# Reading the interface between a minibinder and THEM4

How does a small protein hold on to a surface where greasy side chains lie among charged ones and exposed backbone? Burying hydrocarbon is rewarding, but every polar group stripped of water needs a new partner. That is the problem posed by this site on the acyl-coenzyme A thioesterase THEM4 from Actinomycetota, approached here with a 69-residue minibinder.

Target sequence: MDLFRDSIVSGRTNPMGIGLEVRRVGDTAVATTTLGPAFEGAPGRSHGGIVASILDETMGFVLPLIGELAYTANLNIDYVGPAPLHRELRFTARLRDRAGRKLWIEAHGESDEGVFVRAEALFLAVELTHFANHDNAAN

Starting binder: GKVEKLNFPSELFPKGDLMVLALSQHFDDGSVVPAEIPFDPNASDAEKRRILEKGILEFFRAVKDALDQ

Modelled complex:
């Protein structure tokens, strides 16, 4: 079962157990967490894959703010600085633009040392259309 | 601008021959937006996905409506 990539709904279903605290601030989703040594990548830094996962989850929390269900079609991440361990990390995401099913969502991550990551994503909103399958014609 | 904690606690439990995905959002003012989405666990993956996507989209629309009040 593919529920919002299993991690969007509560963080409790995230197999990594990161435990993001997420809030709506105006038109943004703001997620905070502090990463311990289990998430170390390069010495003293959080693993880039973990940062990417947090970004995608934070971007996903924009969806209830706009009343959409959507899936990530493209995620571009620019790692511009270190994501330190043992410090509060704050991720902010917002809808940048939309056209039809296309939702462009942008995000960044920062610590007390500054911005360490920027991201842009294309999400494709779900259309609630029924696709007939020829085998579904019977009882 | 209001600050609202976003958390969608969820449960998945059987009810008769169906499974139920239950979701809720609890707002700071004490209000709650609930959802229960029953589905047949033996249905095709496509049918389960369709039913769950519809229910979750309806839940997100209800959350947005509550945020916009």
């Amino acid at each position: 079962m593919d529920l919002f990539r299993d991690s969007i709904v509560s963080g409790r279903t995230n197999p990594m157990g990161i435990g993001l605290e997420v809030r709506r601030v105006g038109d943004t989703a703001v997620a905070t967490t502090t990463l311990g040594p289990a998430f170390e990548g390069a010495p003293g830094r959080s693993h880039g894959g973990i940062v990417a996962s947090i970004l995608d989850e934070t971007m996903g929390f924009v969806l209830p703010l706009i009343g959409e269900l959507a899936y990530t079609a493209n995620l571009n991440i620019d790692y511009v600085g270190p994501a330190p361990l043992h410090r509060e990390l704050r991720f902010t995401a917002r809808l940048r633009d939309r056209a039809g099913r296309k939702l462009w969502i942008e995000a960044h991550g920062e610590s007390d040392e500054g911005v360490f990551v920027r991201a842009e994503a294309l999400f494709l909103a779900v259309e609630l259309t029924h696709f007939a399958n020829h085998d579904n014609a019977a009882n | 601008g209001k600050v609202e904690k976003l958390n969608f606690p969820s449960e998945l439990f059987p009810k008769g021959d169906l499974m139920v995905l239950a979701l809720s959002q609890h707002f700071d003012d004490g209000s709650v937006v609930p959802a229960e989405i029953p589905f047949d666990p033996n249905a095709s993956d496509a049918e389960k996905r369709r039913i769950l996507e519809k229910g979750i989209l309806e839940f997100f629309r209800a959350v947005k409506d509550a945020l916009d009040q």

Nothing was tested at the bench: all structures and effects on binding are a model's predictions. Each trial mutates the best binder so far, called the parent, and is judged against it.

## Lys54Glu

What happens when a charge on the binder's helix is reversed?

Result: The mutation is predicted to be harmful. Lys54 rests against the target's Leu128, whereas Glu54 only grazes Thr129. Lysine's longer hydrocarbon stem probably suits the leucine better, and a new contact between binder Arg49 and target Phe4 does not make up the difference.

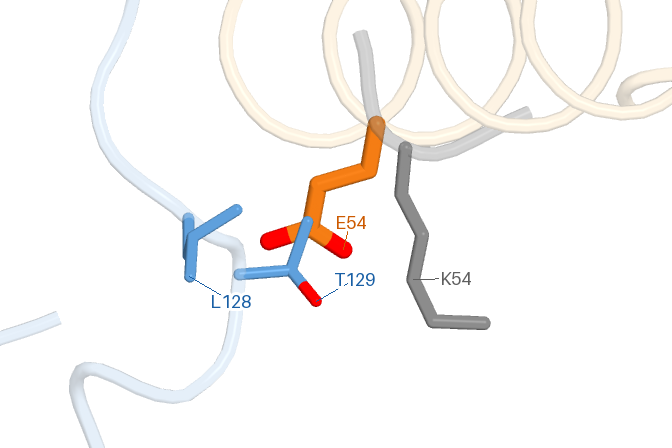
Lys54Glu near target Leu128 and Thr129, with the old side chain gray, the new one orange and target residues blue. In every panel, a dashed line is a polar contact in that particular model; the description keeps to bonds found in a majority of the models.

## Leu6Glu

Can an acid replace a leucine in the binder's N-terminal loop?

Result: The calculation strongly disfavors it. Leu6 shares a backbone hydrogen bond with target Val22 and nestles among Val22, Arg23, Arg24, Phe61 and Leu65. The variant has no reliable binding pose. Despite the nearby arginines, this spot seems too greasy for a carboxylate.

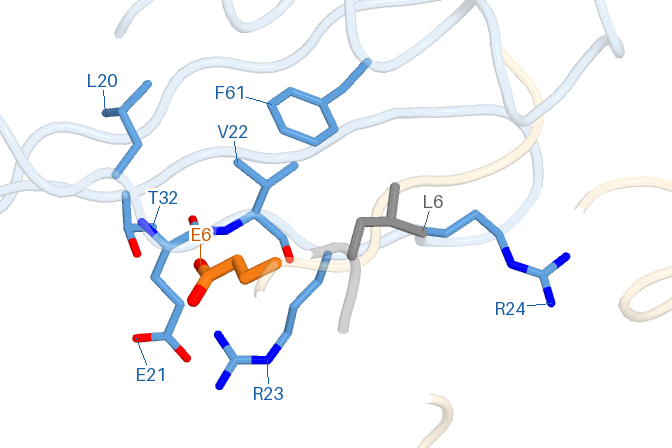
Leu6Glu overlaid on the parent's pose, near target Val22, Arg23, Arg24 and Phe61.

## Arg61Tyr

How does an aromatic ring fare in place of this helix arginine?

Result: It comes out far behind in the prediction. Binder Arg61 lies against target Gly67, and with tyrosine the model finds no convincing placement for the binder. A rigid ring may fit poorly against that loop, though this modest contact hardly explains so large a loss.

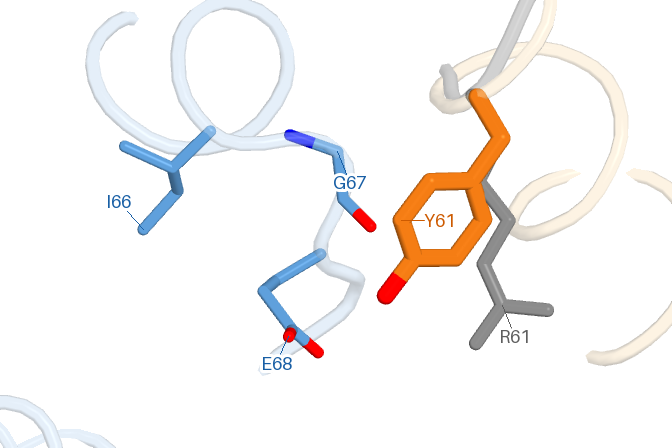
Arg61Tyr overlaid on the parent's pose, beside target Ile66, Gly67 and Glu68.

## Ser10Trp

What does a much larger side chain do on the binder's first strand?

Result: It is predicted to be harmless, with no real gain. Ser10 only brushes target Val9 and Thr13, while Trp10 leans on Val9 and Arg12. There is room for bulk, but added contact need not improve a design.

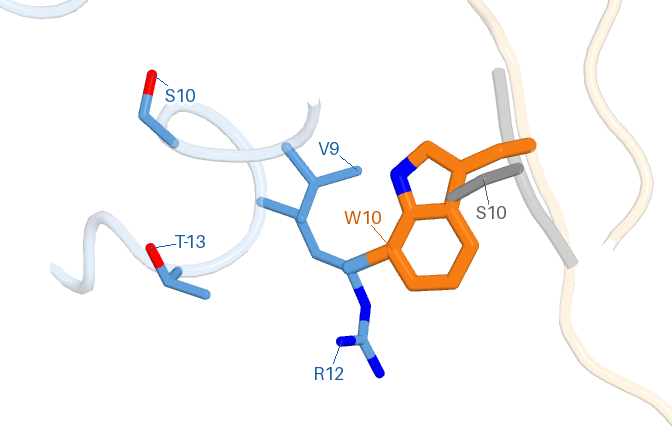
Ser10Trp near target Val9, Arg12 and Thr13.

## Val3Ile and Leu57Glu

What follows from a larger hydrophobic residue in the loop together with an acid in the helix?

Result: The pair is predicted to be very damaging. The binder adopts a different pose, in which position 3 leaves target Arg23 and Val25 for Phe131. Leu57 covers target Glu68, Leu69 and Leu128 in the parent, but Glu57 finds no lasting partner. Putting a charge on that largely greasy patch is a plausible cause, although neither mutation is tried alone.

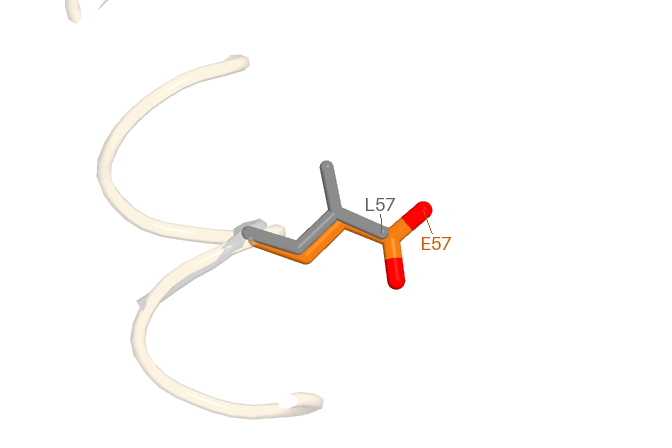
Leu57Glu with the parent overlaid on the new pose, where no target residue is close enough to draw.

## Glu4Ala

Can this loop glutamate be trimmed to a methyl group?

Result: The prediction puts alanine far behind. Binder Glu4 lies against target Arg24, and their backbones hydrogen-bond. Ala4 instead makes a backbone hydrogen bond to Arg23, and binder Val3 and Leu6 lose contact with Arg23 and Arg24, respectively. The loop appears to slip, and new salt bridges from binder Asp28 and Asp68 to those arginines do not rescue it.

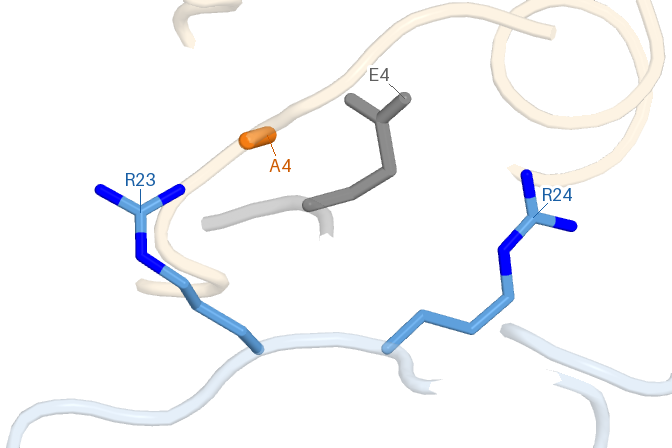
Glu4Ala beside target Arg23 and Arg24.

## Glu4Tyr

And what if the same position carries a large ring?

Result: Tyrosine is strongly disfavored by the calculation. It keeps both the backbone hydrogen bond and the packing with target Arg24, so the contacts do not explain the drop. Both replacements remove a negative charge beside an arginine, which suggests that the charge matters.

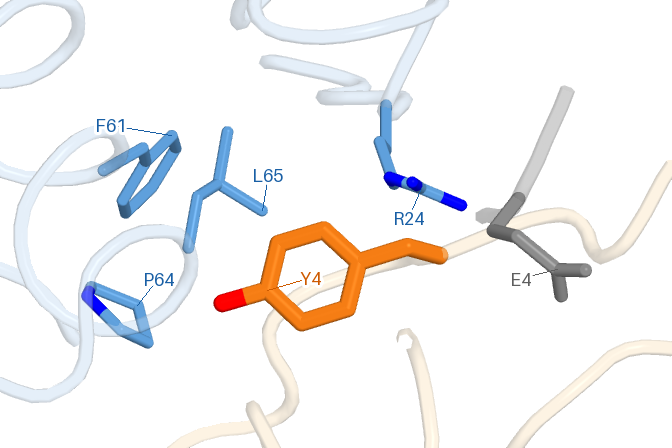
Glu4Tyr near target Arg24, Phe61, Pro64 and Leu65.

## Val3Asp

How does a short acid compare with valine one position earlier?

Result: The mutation is predicted to be advantageous. Val3 touches target Arg23 and Val25. Asp3 gives up Arg23, stays against Val25 and adds a hydrogen bond to the backbone of Gly26. That bond may help secure the loop, as may a negative charge near the target's arginines. This variant becomes the parent.

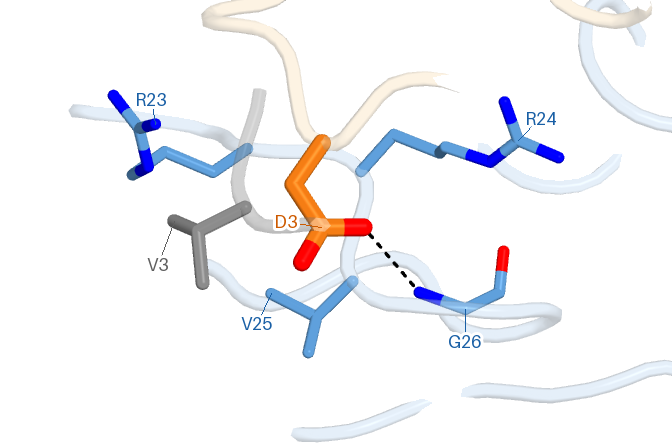
Val3Asp among target Arg23, Arg24, Val25 and Gly26.

## Ser10Arg and Asp65Glu

What comes of an arginine on the strand combined with a longer acid on the helix?

Result: The pair comes out ahead in the prediction. Ser10 has no stable target contact in this parent. Arg10 hydrogen-bonds to the backbone of target Asp2, Leu3 and Arg5 and forms a salt bridge with Asp6. Nearby, binder Phe8 gains contact with target Met1 and Leu3, and binder Ile56 with Leu3.

Position 65 has no lasting target contact with either acid. Arginine gathering up the target's N-terminal segment is therefore the likelier explanation, but no variant separates the mutations. Both are carried forward in the new parent.

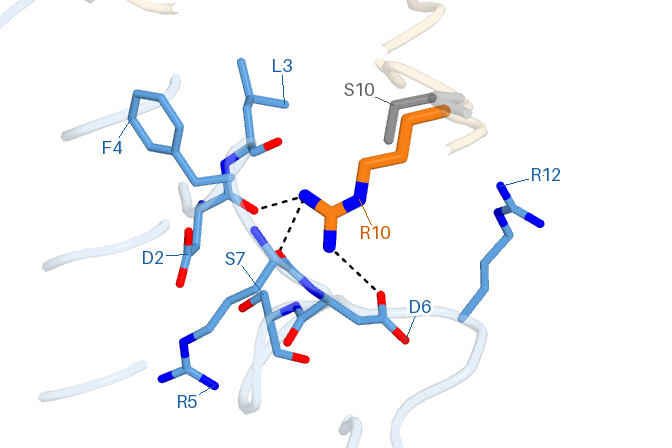
Ser10Arg beside target Asp2, Leu3, Arg5 and Asp6.

## Ala46Glu

Does an extra negative charge early in the helix matter?

Result: It is predicted to be tolerated, leaving the design about level. Neither Ala46 nor Glu46 engages the target consistently, so the charge probably stays in water. The parent is kept.

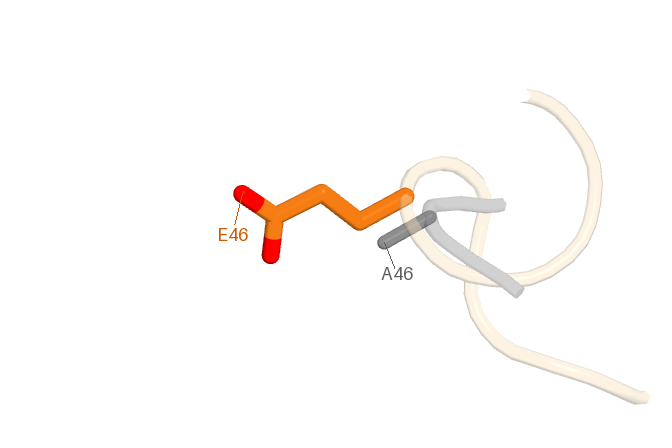
Ala46Glu, with no target residue close enough to draw.

## Arg50Trp

What if a helix arginine becomes tryptophan?

Result: The calculation favors neither version. Arg50 touches target His134, while Trp50 lies against Thr129 and Phe131 and hydrogen-bonds to the Thr129 backbone. Binder Glu47 also reaches Phe131, but binder Phe8 and Arg10 lose some packing on the target's N-terminal segment. Gains and losses may cancel, and the parent stays.

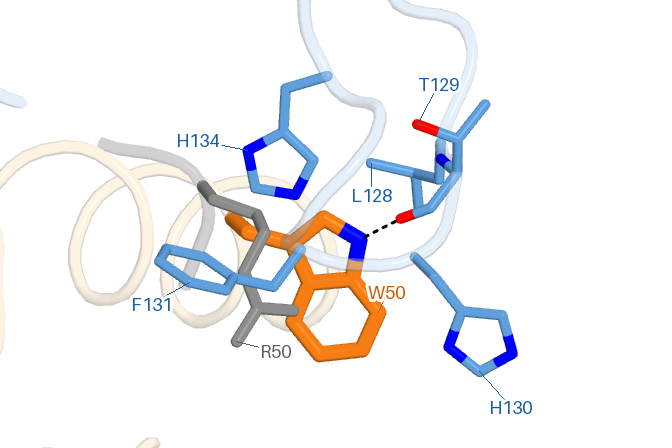
Arg50Trp near target Thr129, Phe131 and His134.

## Phe60Trp

How does a larger aromatic ring do at this helix position?

Result: Tryptophan comes out behind in the prediction. Phe60 sits among target Met1, Leu3, Leu63, Pro64 and Leu69. Trp60 retains only Pro64 and Leu69, and binder Ile56 loses Leu3 too. The bigger ring seems a poorer match for this hydrophobic pocket.

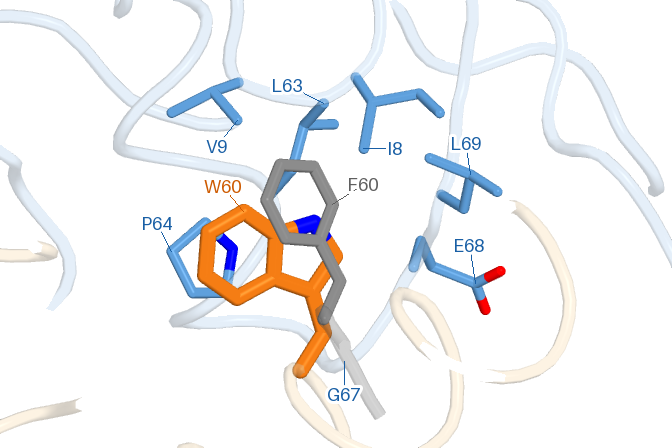
Phe60Trp near target Leu63, Pro64 and Leu69.

## Phe8Leu and Phe60Ile

Can aliphatic side chains stand in for two phenylalanines?

Result: Together they are predicted to be very harmful, and no dependable pose emerges. In the parent, loop residue Phe8 contacts target Met1, Leu3, Phe61 and Pro64, sharing much of its surroundings with Phe60. Smaller, branched side chains may leave this cluster underfilled, though the blame cannot be divided between them.

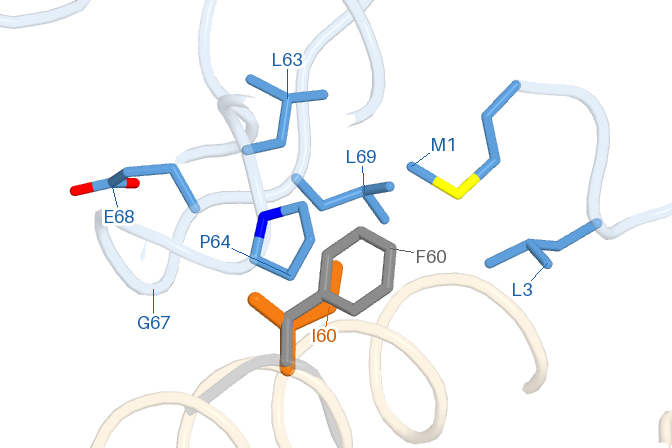
Phe60Ile overlaid on the parent's pose, near target Met1, Leu3, Leu63, Pro64 and Leu69.

## Leu6Glu and Phe60Val

What happens when the acid at position 6 is paired with valine at position 60?

Result: The calculation heavily disfavors the pair. No credible pose remains to preserve Leu6's hold around target Val22 or Phe60's around Pro64. Leu6Glu alone had a similar effect on an earlier parent, so this trial says little about valine itself.

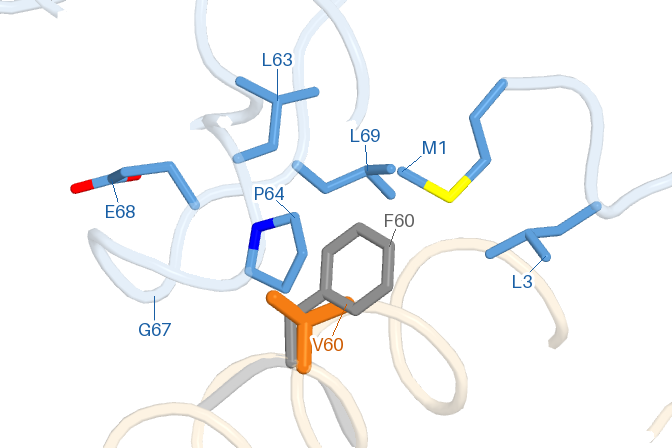
Phe60Val overlaid on the parent's pose, near target Leu3, Leu63, Pro64 and Leu69.

## Phe60Asn

Can a small polar amide serve at position 60?

Result: Asparagine is predicted to be severely damaging. The model can no longer place the binder with assurance. An amide probably cannot fill the space that phenylalanine occupies among the target's leucines and Pro64, and would be costly to bury there.

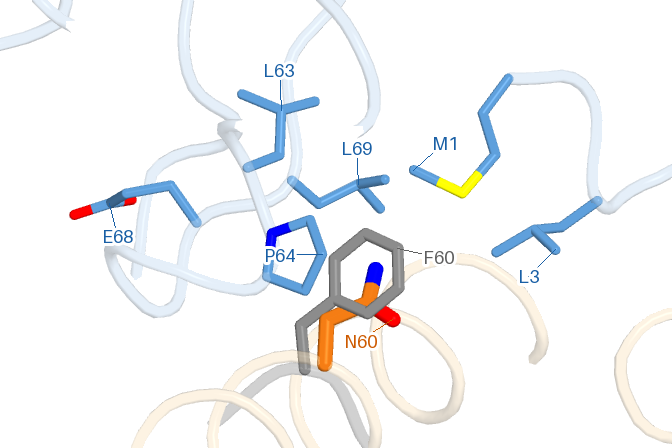
Phe60Asn overlaid on the parent's pose, near target Leu3, Leu63, Pro64 and Leu69.

## Glu53Ser

What does shortening this helix glutamate to serine do?

Result: The shorter residue is disfavored by the calculation. Glu53 lies along target Leu69, Tyr71 and Val126 and hydrogen-bonds to Tyr71. Ser53 loses all of this and touches Phe131 instead, while binder Arg10 loses its salt bridge to target Asp6. Serine apparently lacks the reach for glutamate's combination of packing and hydrogen bonding.

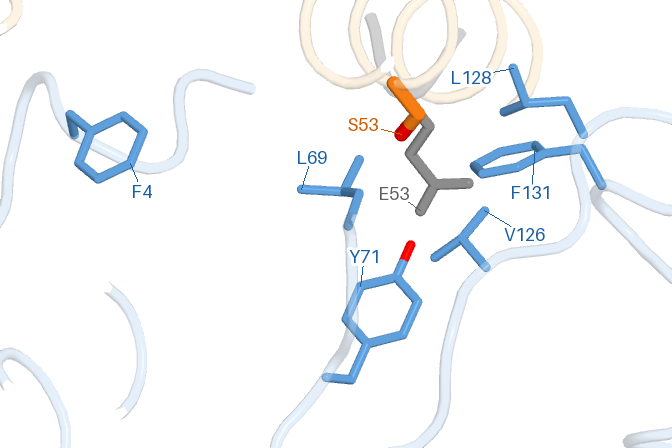
Glu53Ser near target Leu69, Tyr71, Val126 and Phe131.

## What this target wants from a binder

The best design carries Val3Asp, Ser10Arg and Asp65Glu. It comes out ahead of the starting binder, with a confidently predicted interface.

Final binder: GKDEKLNFPRELFPKGDLMVLALSQHFDDGSVVPAEIPFDPNASDAEKRRILEKGILEFFRAVKEALDQ

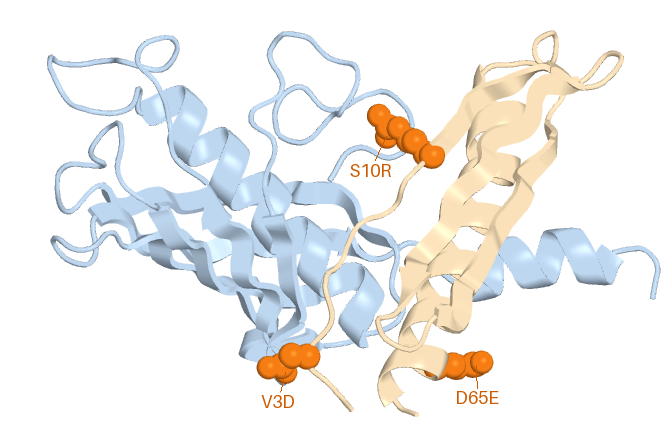
The whole final complex, with the target pale blue, the binder pale orange and side chains that differ from the start as orange spheres.

The predictions favor a hydrophobic center built on binder Leu6 and Phe60, with Phe8, Ile56 and Leu57 packing alongside. Phenylalanine is the best residue tried at position 60, while the evidence for Phe8 and Leu57 comes from contacts and paired mutations.

Around that center, they favor polar side chains with specific partners: acids at binder positions 3 and 4 by the target's Arg24 strand, and Glu53 reaching target Tyr71. Arg10 against the target's acidic N-terminal segment also appears useful, though it is tried only with Asp65Glu. Lys54 and Arg61 are preferred to the replacements tried, whereas positions 46 and 50 accept theirs without benefit.

The predictions argue against charging or polarizing the hydrophobic center, enlarging Phe60, shortening Glu53 and removing the acid at position 4. They also give no reward for simply adding a large aromatic ring at the rim.